Target, an IraD/Gp25-like domain-containing protein from Trinickia: MLVDNDFLGRGWSFPIGLSTSGRLRWSTGEEKIRQSILIILRTVPGERVLMPTFGCRLGELVFAPDSNATRALAQAYVNEALRLWEPRIEPPAVTVDVDPKAPNVLQIAIDYVVRTTNRAGNLVYPFYLK

Starting binder, a 113-residue nanobody, numbered sequentially like the target: DVQLQASGGGSVQAGGSLRLSCVASQNVSDFRILGWYRQVPGSQRERVALILGGYIEYAGSVEGRFTISRDNAKNSIYLQMNNLKPEDSAVYYCRAVREYAYWGQGTQVTVSS

Structure prediction before any mutation:
């Protein structure tokens, strides 16, 4: 039986070793990391009264032009937020692209490795400029 | 099971060049991320260069001097290191990421002034 060491964190996660089967649930722990990444990217700094620096500065780019400078800022803001607020992953590889057919949407691809399991993960986060 | 064998390290004088090679036991095209890292004793391992699809990234301290590449036919990745400086001295490790991150054994680079 394995015990999830996240019990001390805000927003208690499902313990890995406490499933009805008693098995190690690697996919459950990785789902929590993916959910955490999404929450960090969607949260505007200042939104959480008790943690005013928590979140990601992507919101500053709303109404910015789709330019190389905007994409570079998006990459930097995502890297900064994940480095600060998601310690369970190694520093990720972040790329920002735009589909020419949807120029108001930044497609932010995040590739990461989970430190404790050494497993790779990835997700794509759409961010709307307008 | 993935094995990575790094080679090509050695001693050179400042301003010199070296080319590191890393041979994978499986097709390098199957890996989402390929990269080189380096470590000086007592410090954390730092990222030097990586390939992610068609995207290449370098650490600021090596940009313009180092070039990462791959040869899918030889299942190899390379790091061409030009204009070497004493601060580039380290053990260099190749890394490949698929479902897990895999590491090579490392190869020592020593740059004397």
């Amino acid at each position: 039986m394995l015990v999830d060491n996240d019990f001390l964190g805000r927003g208690w996660s499902f313990p890995i070793g406490l499933s009805t089967s008693g098995r190690l649930r690697w996919s459950t722990g990785e789902e929590k990391i993916r959910q955490s990444i999404l929450i960090i990217l969607r949260t505007v700094p200042g939104e959480r009264v008790l943690m005013p620096t928590f979140g990601c500065r992507l919101g500053e780019l709303v109404f910015a032009p789709d330019s190389n400078a905007t994409r570079a800022l998006a990459q930097a803001y995502v890297n900064e937020a994940l480095r600060l607020w998601e310690p369970r992953i190694e520093p990720p590889a972040v790329t920002v692209d735009v589909d020419p057919k949807a120029p108001n949407v930044l497609q932010i691809a995040i590739d990461y490795v989970v430190r404790t399991t050494n497993r790779a993960g990835n997700l794509v986060y759409p961010f709307y400029l307008k | 099971d993935v094995q990575l064998q790094a080679s090509g390290g050695g001693s050179v004088q400042a301003g010199g060049s070296l080319r590191l090679s890393c041979v994978a036991s499986q097709n390098v095209s199957d890996f989402r991320i390929l990269g080189w890292y380096r470590q000086v004793p007592g410090s954390q391992r730092e990222r030097v260069a990586l390939i992610l699809g068609g995207y290449i990234e370098y650490a600021g301290s090596v940009e313009g001097r180092f070039t990462i590449s791959r040869d899918n036919a030889k299942n190899s990745i390379y790091l061409q290191m030009n204009n070497l400086k004493p601060e580039d001295s380290a053990v260099y490790y190749c890394r490949a990421v698929r479902e897990y991150a895999y590491w090579g054994q490392g190869t020592q680079v020593t740059v004397s002034s």

The site lies mostly on the target's strands. Binder Arg32 in CDR1 forms a salt bridge with target Asp111, while binder Tyr55 in CDR2 rests on target Thr95 and hydrogen-bonds to Gln75. In CDR3, Arg95 pairs with target Glu90, Val97 and Ala101 cover target Val113, and the backbone hydrogen-bonds to target Asn118 and Ala120. All structures and binding effects here are computed, not measured.

## Mutant 1: Glu99His

The short version for Glu99His: likely much worse binding than the starting design, our first reference. Binder Glu99 makes a backbone hydrogen bond with target Ala120. Histidine could in principle keep it, but the mutant cannot be placed reliably, so the cause is unclear.

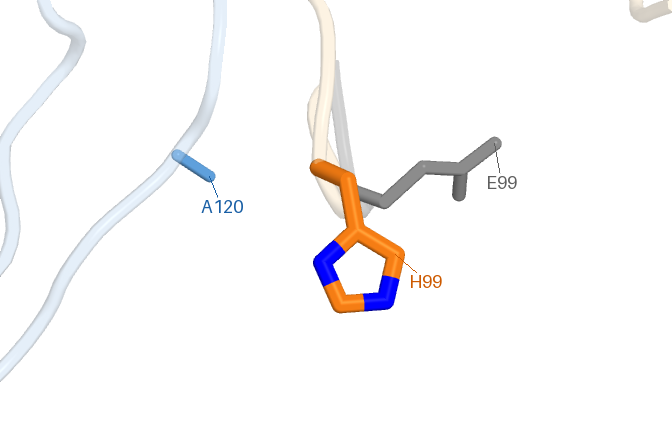
Glu99His laid onto the earlier pose near target Ala120, with the old side chain gray, the new orange and target residues blue. The close-ups each come from a single predicted structure, whose polar contacts are dashed; some don't hold up in repeat predictions, and the text doesn't count them.

## Mutant 2: Arg98Gly

Arg98Gly versus the reference: predicted stronger, and carried forward. Both residues only graze target Ala120, but binder Glu57 gains a hydrogen bond to target Gln75, and binder Glu99 a salt bridge with target Arg119. Glycine may let the loop settle more favorably.

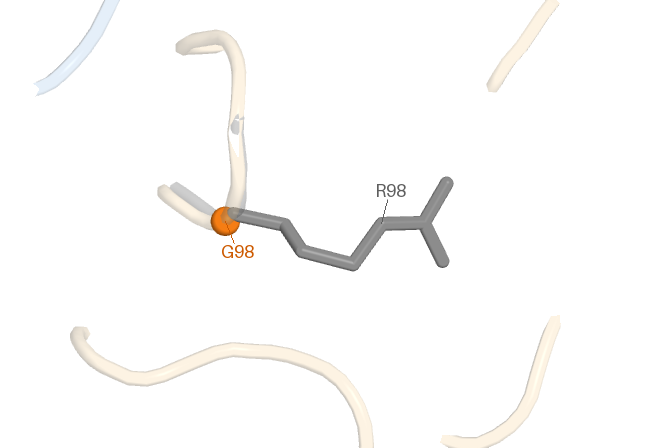
Arg98Gly, with no target residue close enough to draw.

## Mutant 3: Tyr55Phe and Gly98Arg

With Tyr55Phe and Gly98Arg, the modelled grip loosens sharply. Phenylalanine still rests on target Thr95 but lacks the hydroxyl, and the reference's hydrogen bond to target Asp97 disappears. So do both contacts gained with Gly98, so either mutation may contribute.

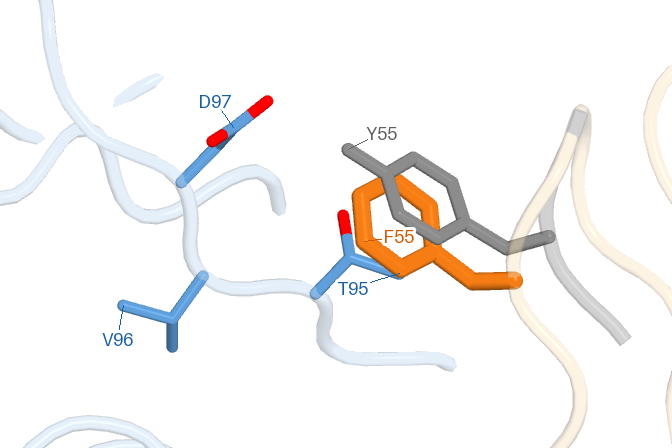
Tyr55Phe beside target Thr95, Val96 and Asp97.

## Mutant 4: Tyr100Phe

The short version for Tyr100Phe: likely no change, and the reference stays. Both rings lie against target Arg119, suggesting that this hydroxyl adds little.

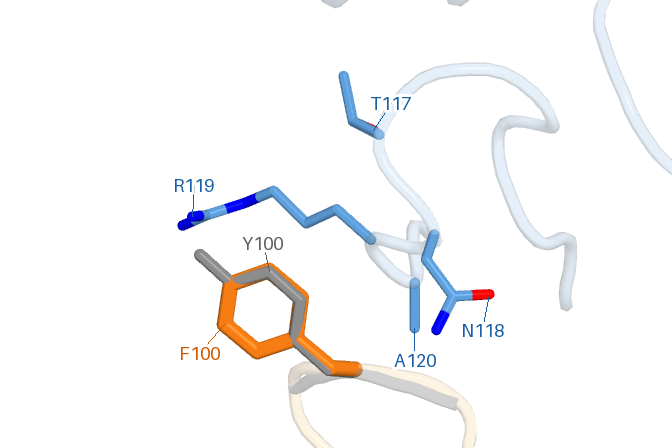
Tyr100Phe beside target Asn118 and Arg119.

## Mutant 5: Tyr55Val and Tyr100Phe

Tyr55Val with Tyr100Phe versus the reference: predicted far weaker. Valine loses tyrosine's contacts with target Thr95 and Asp97. Binder Arg47 also releases the target's Pro92 backbone, and binder Leu52 leaves target Asp111. Since Tyr100Phe alone is neutral, the short valine is the probable cause.

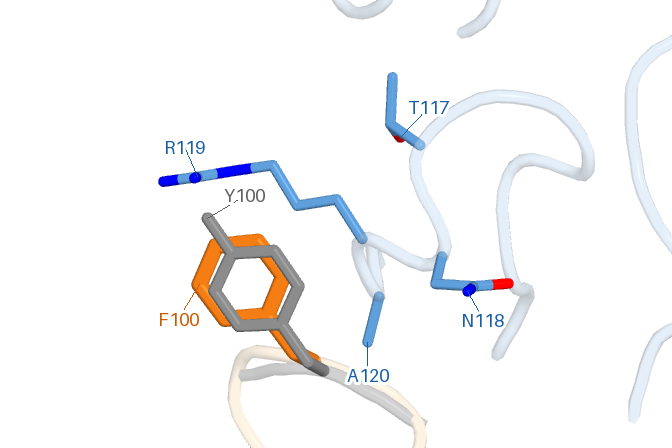
Tyr100Phe in the double mutant, beside target Asn118 and Arg119.

## Mutant 6: Leu50Met and Tyr100Gly

With Leu50Met and Tyr100Gly, the predicted grip loosens greatly, and no dependable pose emerges. Glycine removes the side chain lying on target Arg119, whereas binder Leu50 only brushes target Ala93. The lost packing is a plausible cause, but neither mutation is tested alone.

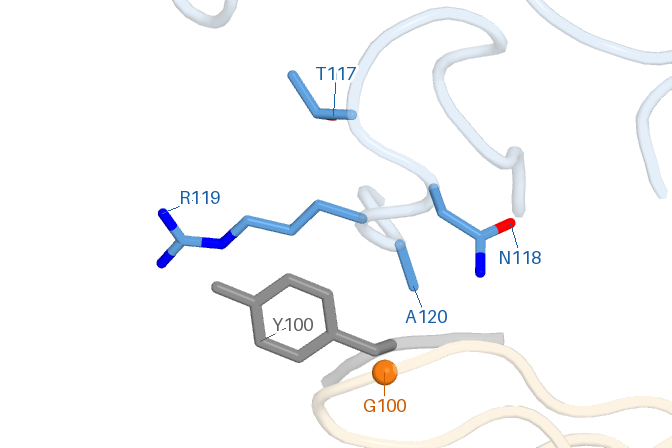
Tyr100Gly laid onto the earlier pose, near target Asn118 and Arg119.

## Mutant 7: Glu99Tyr

The short version for Glu99Tyr: likely much worse binding. Glutamate holds target Arg119 by charge and Ala120 through the backbone, while the mutant's placement is uncertain. Histidine fares badly even against a reference without that salt bridge, so bulky rings may simply fit poorly here.

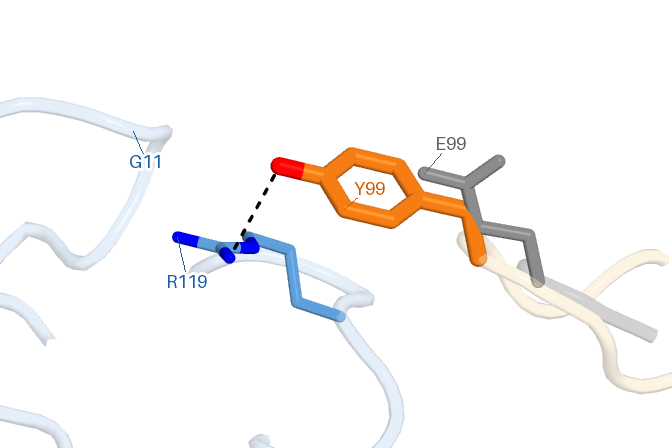
Glu99Tyr with target Gly11 and Arg119.

## Mutant 8: Glu57Gln and Tyr100Ile

Glu57Gln with Tyr100Ile versus the reference: predicted stronger, and both are kept. Binder position 57 trades its hydrogen bond to target Gln75 for one to the Val94 backbone. Isoleucine sits against target Asn118 as well as Arg119. Either change could explain the gain, which comes although binder Glu99 loses its salt bridge.

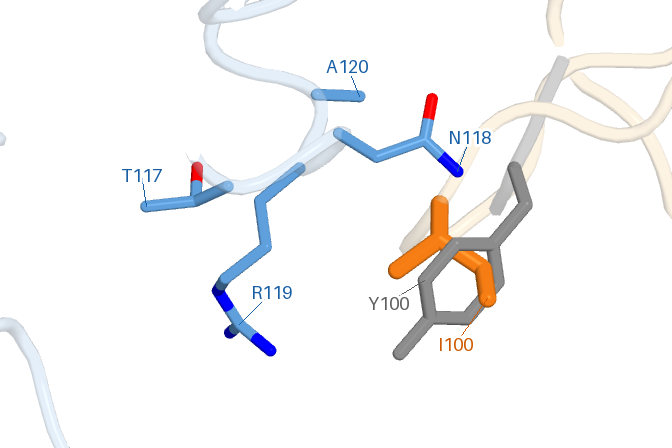
Tyr100Ile beside target Asn118 and Arg119.

## Mutant 9: Tyr55Ser and Arg95Lys

With Tyr55Ser and Arg95Lys, the computed grip slackens severely, leaving no trustworthy pose. Serine is probably too short to span target Thr95 and Asp97. Lysine keeps the charge that suits target Glu90 but lacks arginine's forked hydrogen-bonding tip. Their effects cannot be separated.

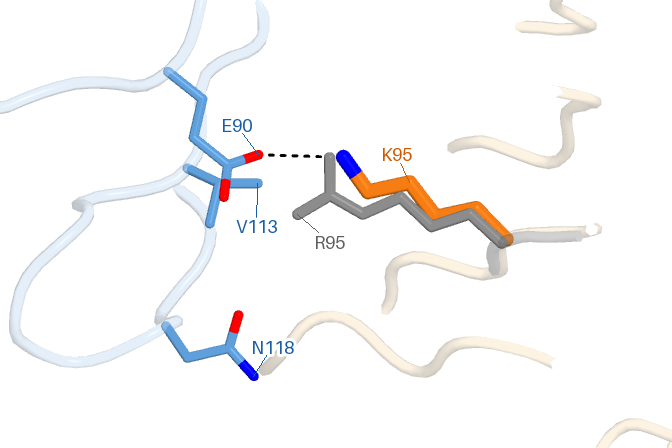
Arg95Lys with target Glu90, Val113 and Asn118.

## Mutant 10: Gly54Thr and Val97Ile

The short version for Gly54Thr with Val97Ile: likely better binding, and both join the reference. Binder position 54 makes no lasting contact either way. Ile97 stays on target Val113, and binder Ile33 newly meets target Asp111. Isoleucine's extra carbon may improve the hydrophobic fit, or threonine may stiffen CDR2, but neither effect is isolated.

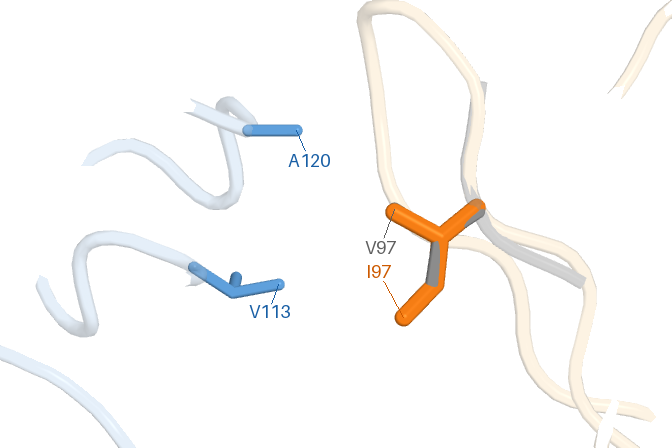
Val97Ile beside target Val113 and Ala120.

## Mutant 11: Arg95His

Arg95His versus the reference: predicted far weaker. The salt bridge to target Glu90 vanishes, and no stable contact replaces it. Histidine is shorter and mostly neutral, so this single mutation suggests a need for reach and positive charge.

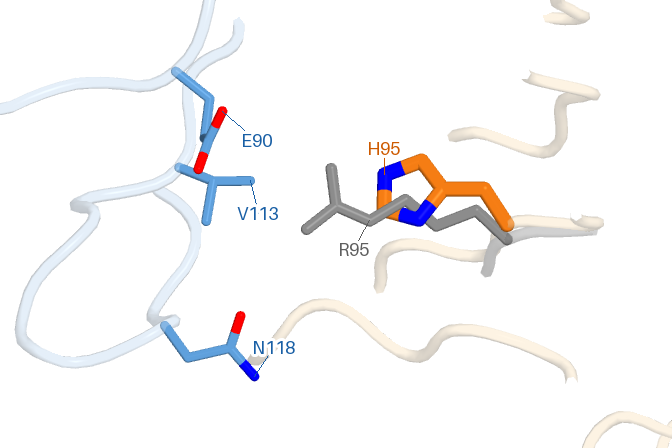
Arg95His with target Glu90, Val113 and Asn118.

## Mutant 12: Arg32Tyr and Ile100Tyr

With Arg32Tyr and Ile100Tyr, the modelled grip loosens greatly. Binder Tyr32 touches target Asp111 and Ala120 but cannot form arginine's salt bridge, and binder Leu52 slips off Asp111. Binder Tyr100 retains target Arg119 but gives up Asn118. Lost charge pairing and lost packing may both count.

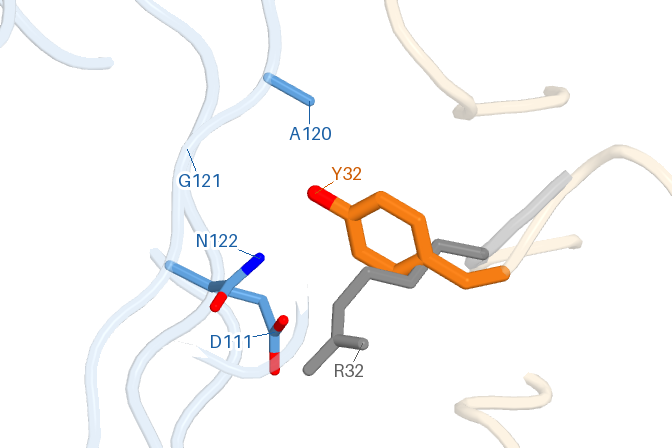
Arg32Tyr near target Asp111, Ala120 and Asn122, with the old binder laid onto the new pose.

## Mutant 13: Arg95Gln and Ile100Thr

The short version for Arg95Gln with Ile100Thr: likely much worse binding. Threonine preserves the contacts with target Asn118 and Arg119, whereas neutral glutamine lets go of target Glu90. The broken salt bridge is the likelier cause, echoing Arg95His, though threonine may add a cost.

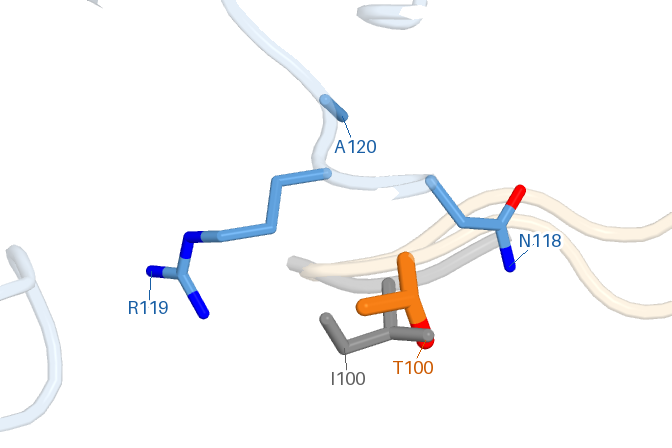
Ile100Thr beside target Asn118, Arg119 and Ala120.

## Mutant 14: Leu50Asp and Leu52Met

Leu50Asp with Leu52Met versus the reference: predicted weaker. Aspartate loses leucine's faint touch on target Ala93, and methionine lies on target Ala93 and Thr95 instead of Asp111. Binder Arg32 gains contact with target Asn122. The shifted packing, or a charge in a formerly hydrophobic spot, may outweigh that addition.

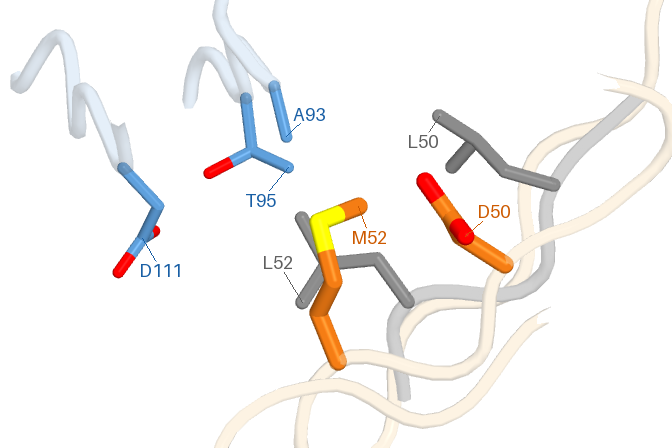
Leu52Met and Leu50Asp with target Ala93, Thr95 and Asp111.

## Mutant 15: Tyr55Ile and Arg95Gln

With Tyr55Ile and Arg95Gln, the expected grip weakens drastically. The mutations remove the side chains that bond to target Asp97 and Glu90. Losing both plausibly explains the result, but the pose is too uncertain to read new contacts from.

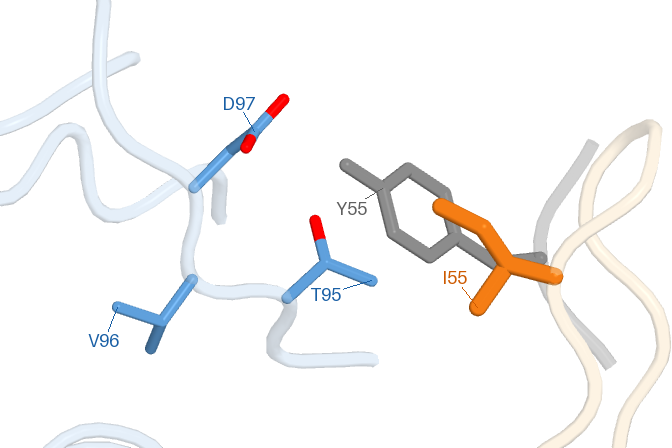
Tyr55Ile with target Thr95, Val96 and Asp97.

## Mutant 16: Arg32His and Glu99Asp

The short version for Arg32His with Glu99Asp: likely worse binding. Histidine offers target Asp111 a hydrogen bond in place of packing and a salt bridge. The shorter aspartate keeps the backbone bond to target Ala120 but misses Arg119, with which binder Glu99 again pairs in this reference.

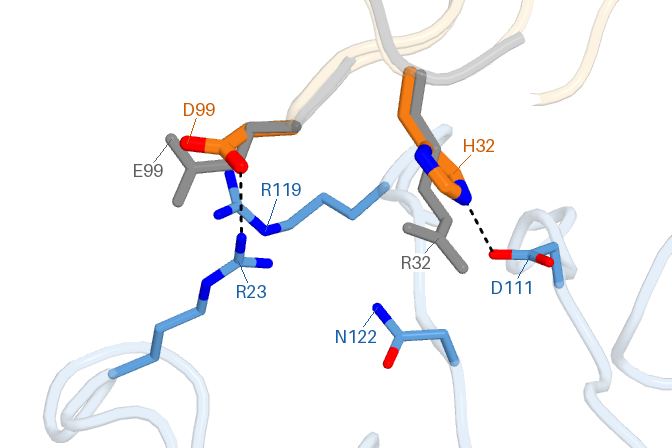
Glu99Asp and Arg32His with target Arg23, Asp111, Arg119 and Asn122.

## Mutant 17: Arg32His

Arg32His alone versus the reference: predicted weaker. Again only a hydrogen bond to target Asp111 remains at this position, and binder Ala101 loses one of its hydrogen bonds to target Asn118. Histidine is therefore costly without Glu99Asp, probably through the missing salt bridge, and aspartate's own effect remains unclear.

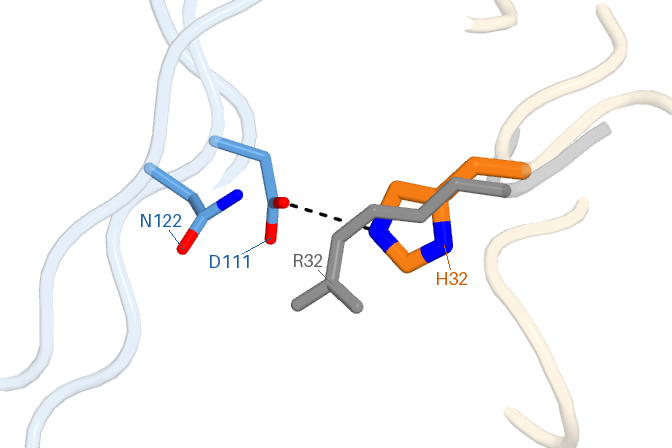
Arg32His beside target Asp111 and Asn122.

## What the predictions favor

The best design is mutant 10, which carries Gly54Thr, Glu57Gln, Val97Ile, Arg98Gly and Tyr100Ile. It has a confidently modelled interface and is predicted to bind far better than the start.

Its sequence: DVQLQASGGGSVQAGGSLRLSCVASQNVSDFRILGWYRQVPGSQRERVALILGTYIQYAGSVEGRFTISRDNAKNSIYLQMNNLKPEDSAVYYCRAIGEIAYWGQGTQVTVSS

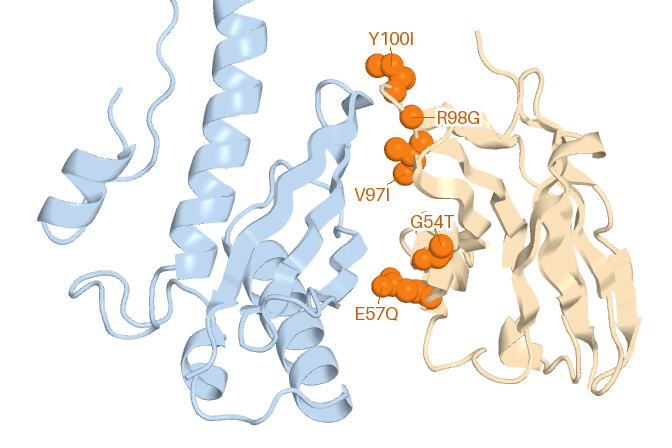
The final complex, with the target pale blue, the binder pale orange and side chains that differ from the start as orange spheres.

The predictions favor a binder that meets three acidic target residues with long side chains: Arg95 for target Glu90, Arg32 for target Asp111, and Tyr55 for target Asp97, with its ring on target Thr95. Binder Glu99 and Ala101 fasten CDR3 to target Ala120 and Asn118 through backbone hydrogen bonds.

Around these anchors, the models favor glycine at binder position 98. They also support isoleucine at 97 against target Val113, isoleucine at 100 against target Asn118 and Arg119, and glutamine at 57 facing the target's Val94 backbone, although these three, like Thr54, are introduced only in pairs.

The clearest things to avoid in the binder are histidine at 32 or 95 and bulky rings at 99. Double mutants also argue against other replacements for either arginine or for Tyr55, against glycine at 100, and against combining Leu50Asp with Leu52Met.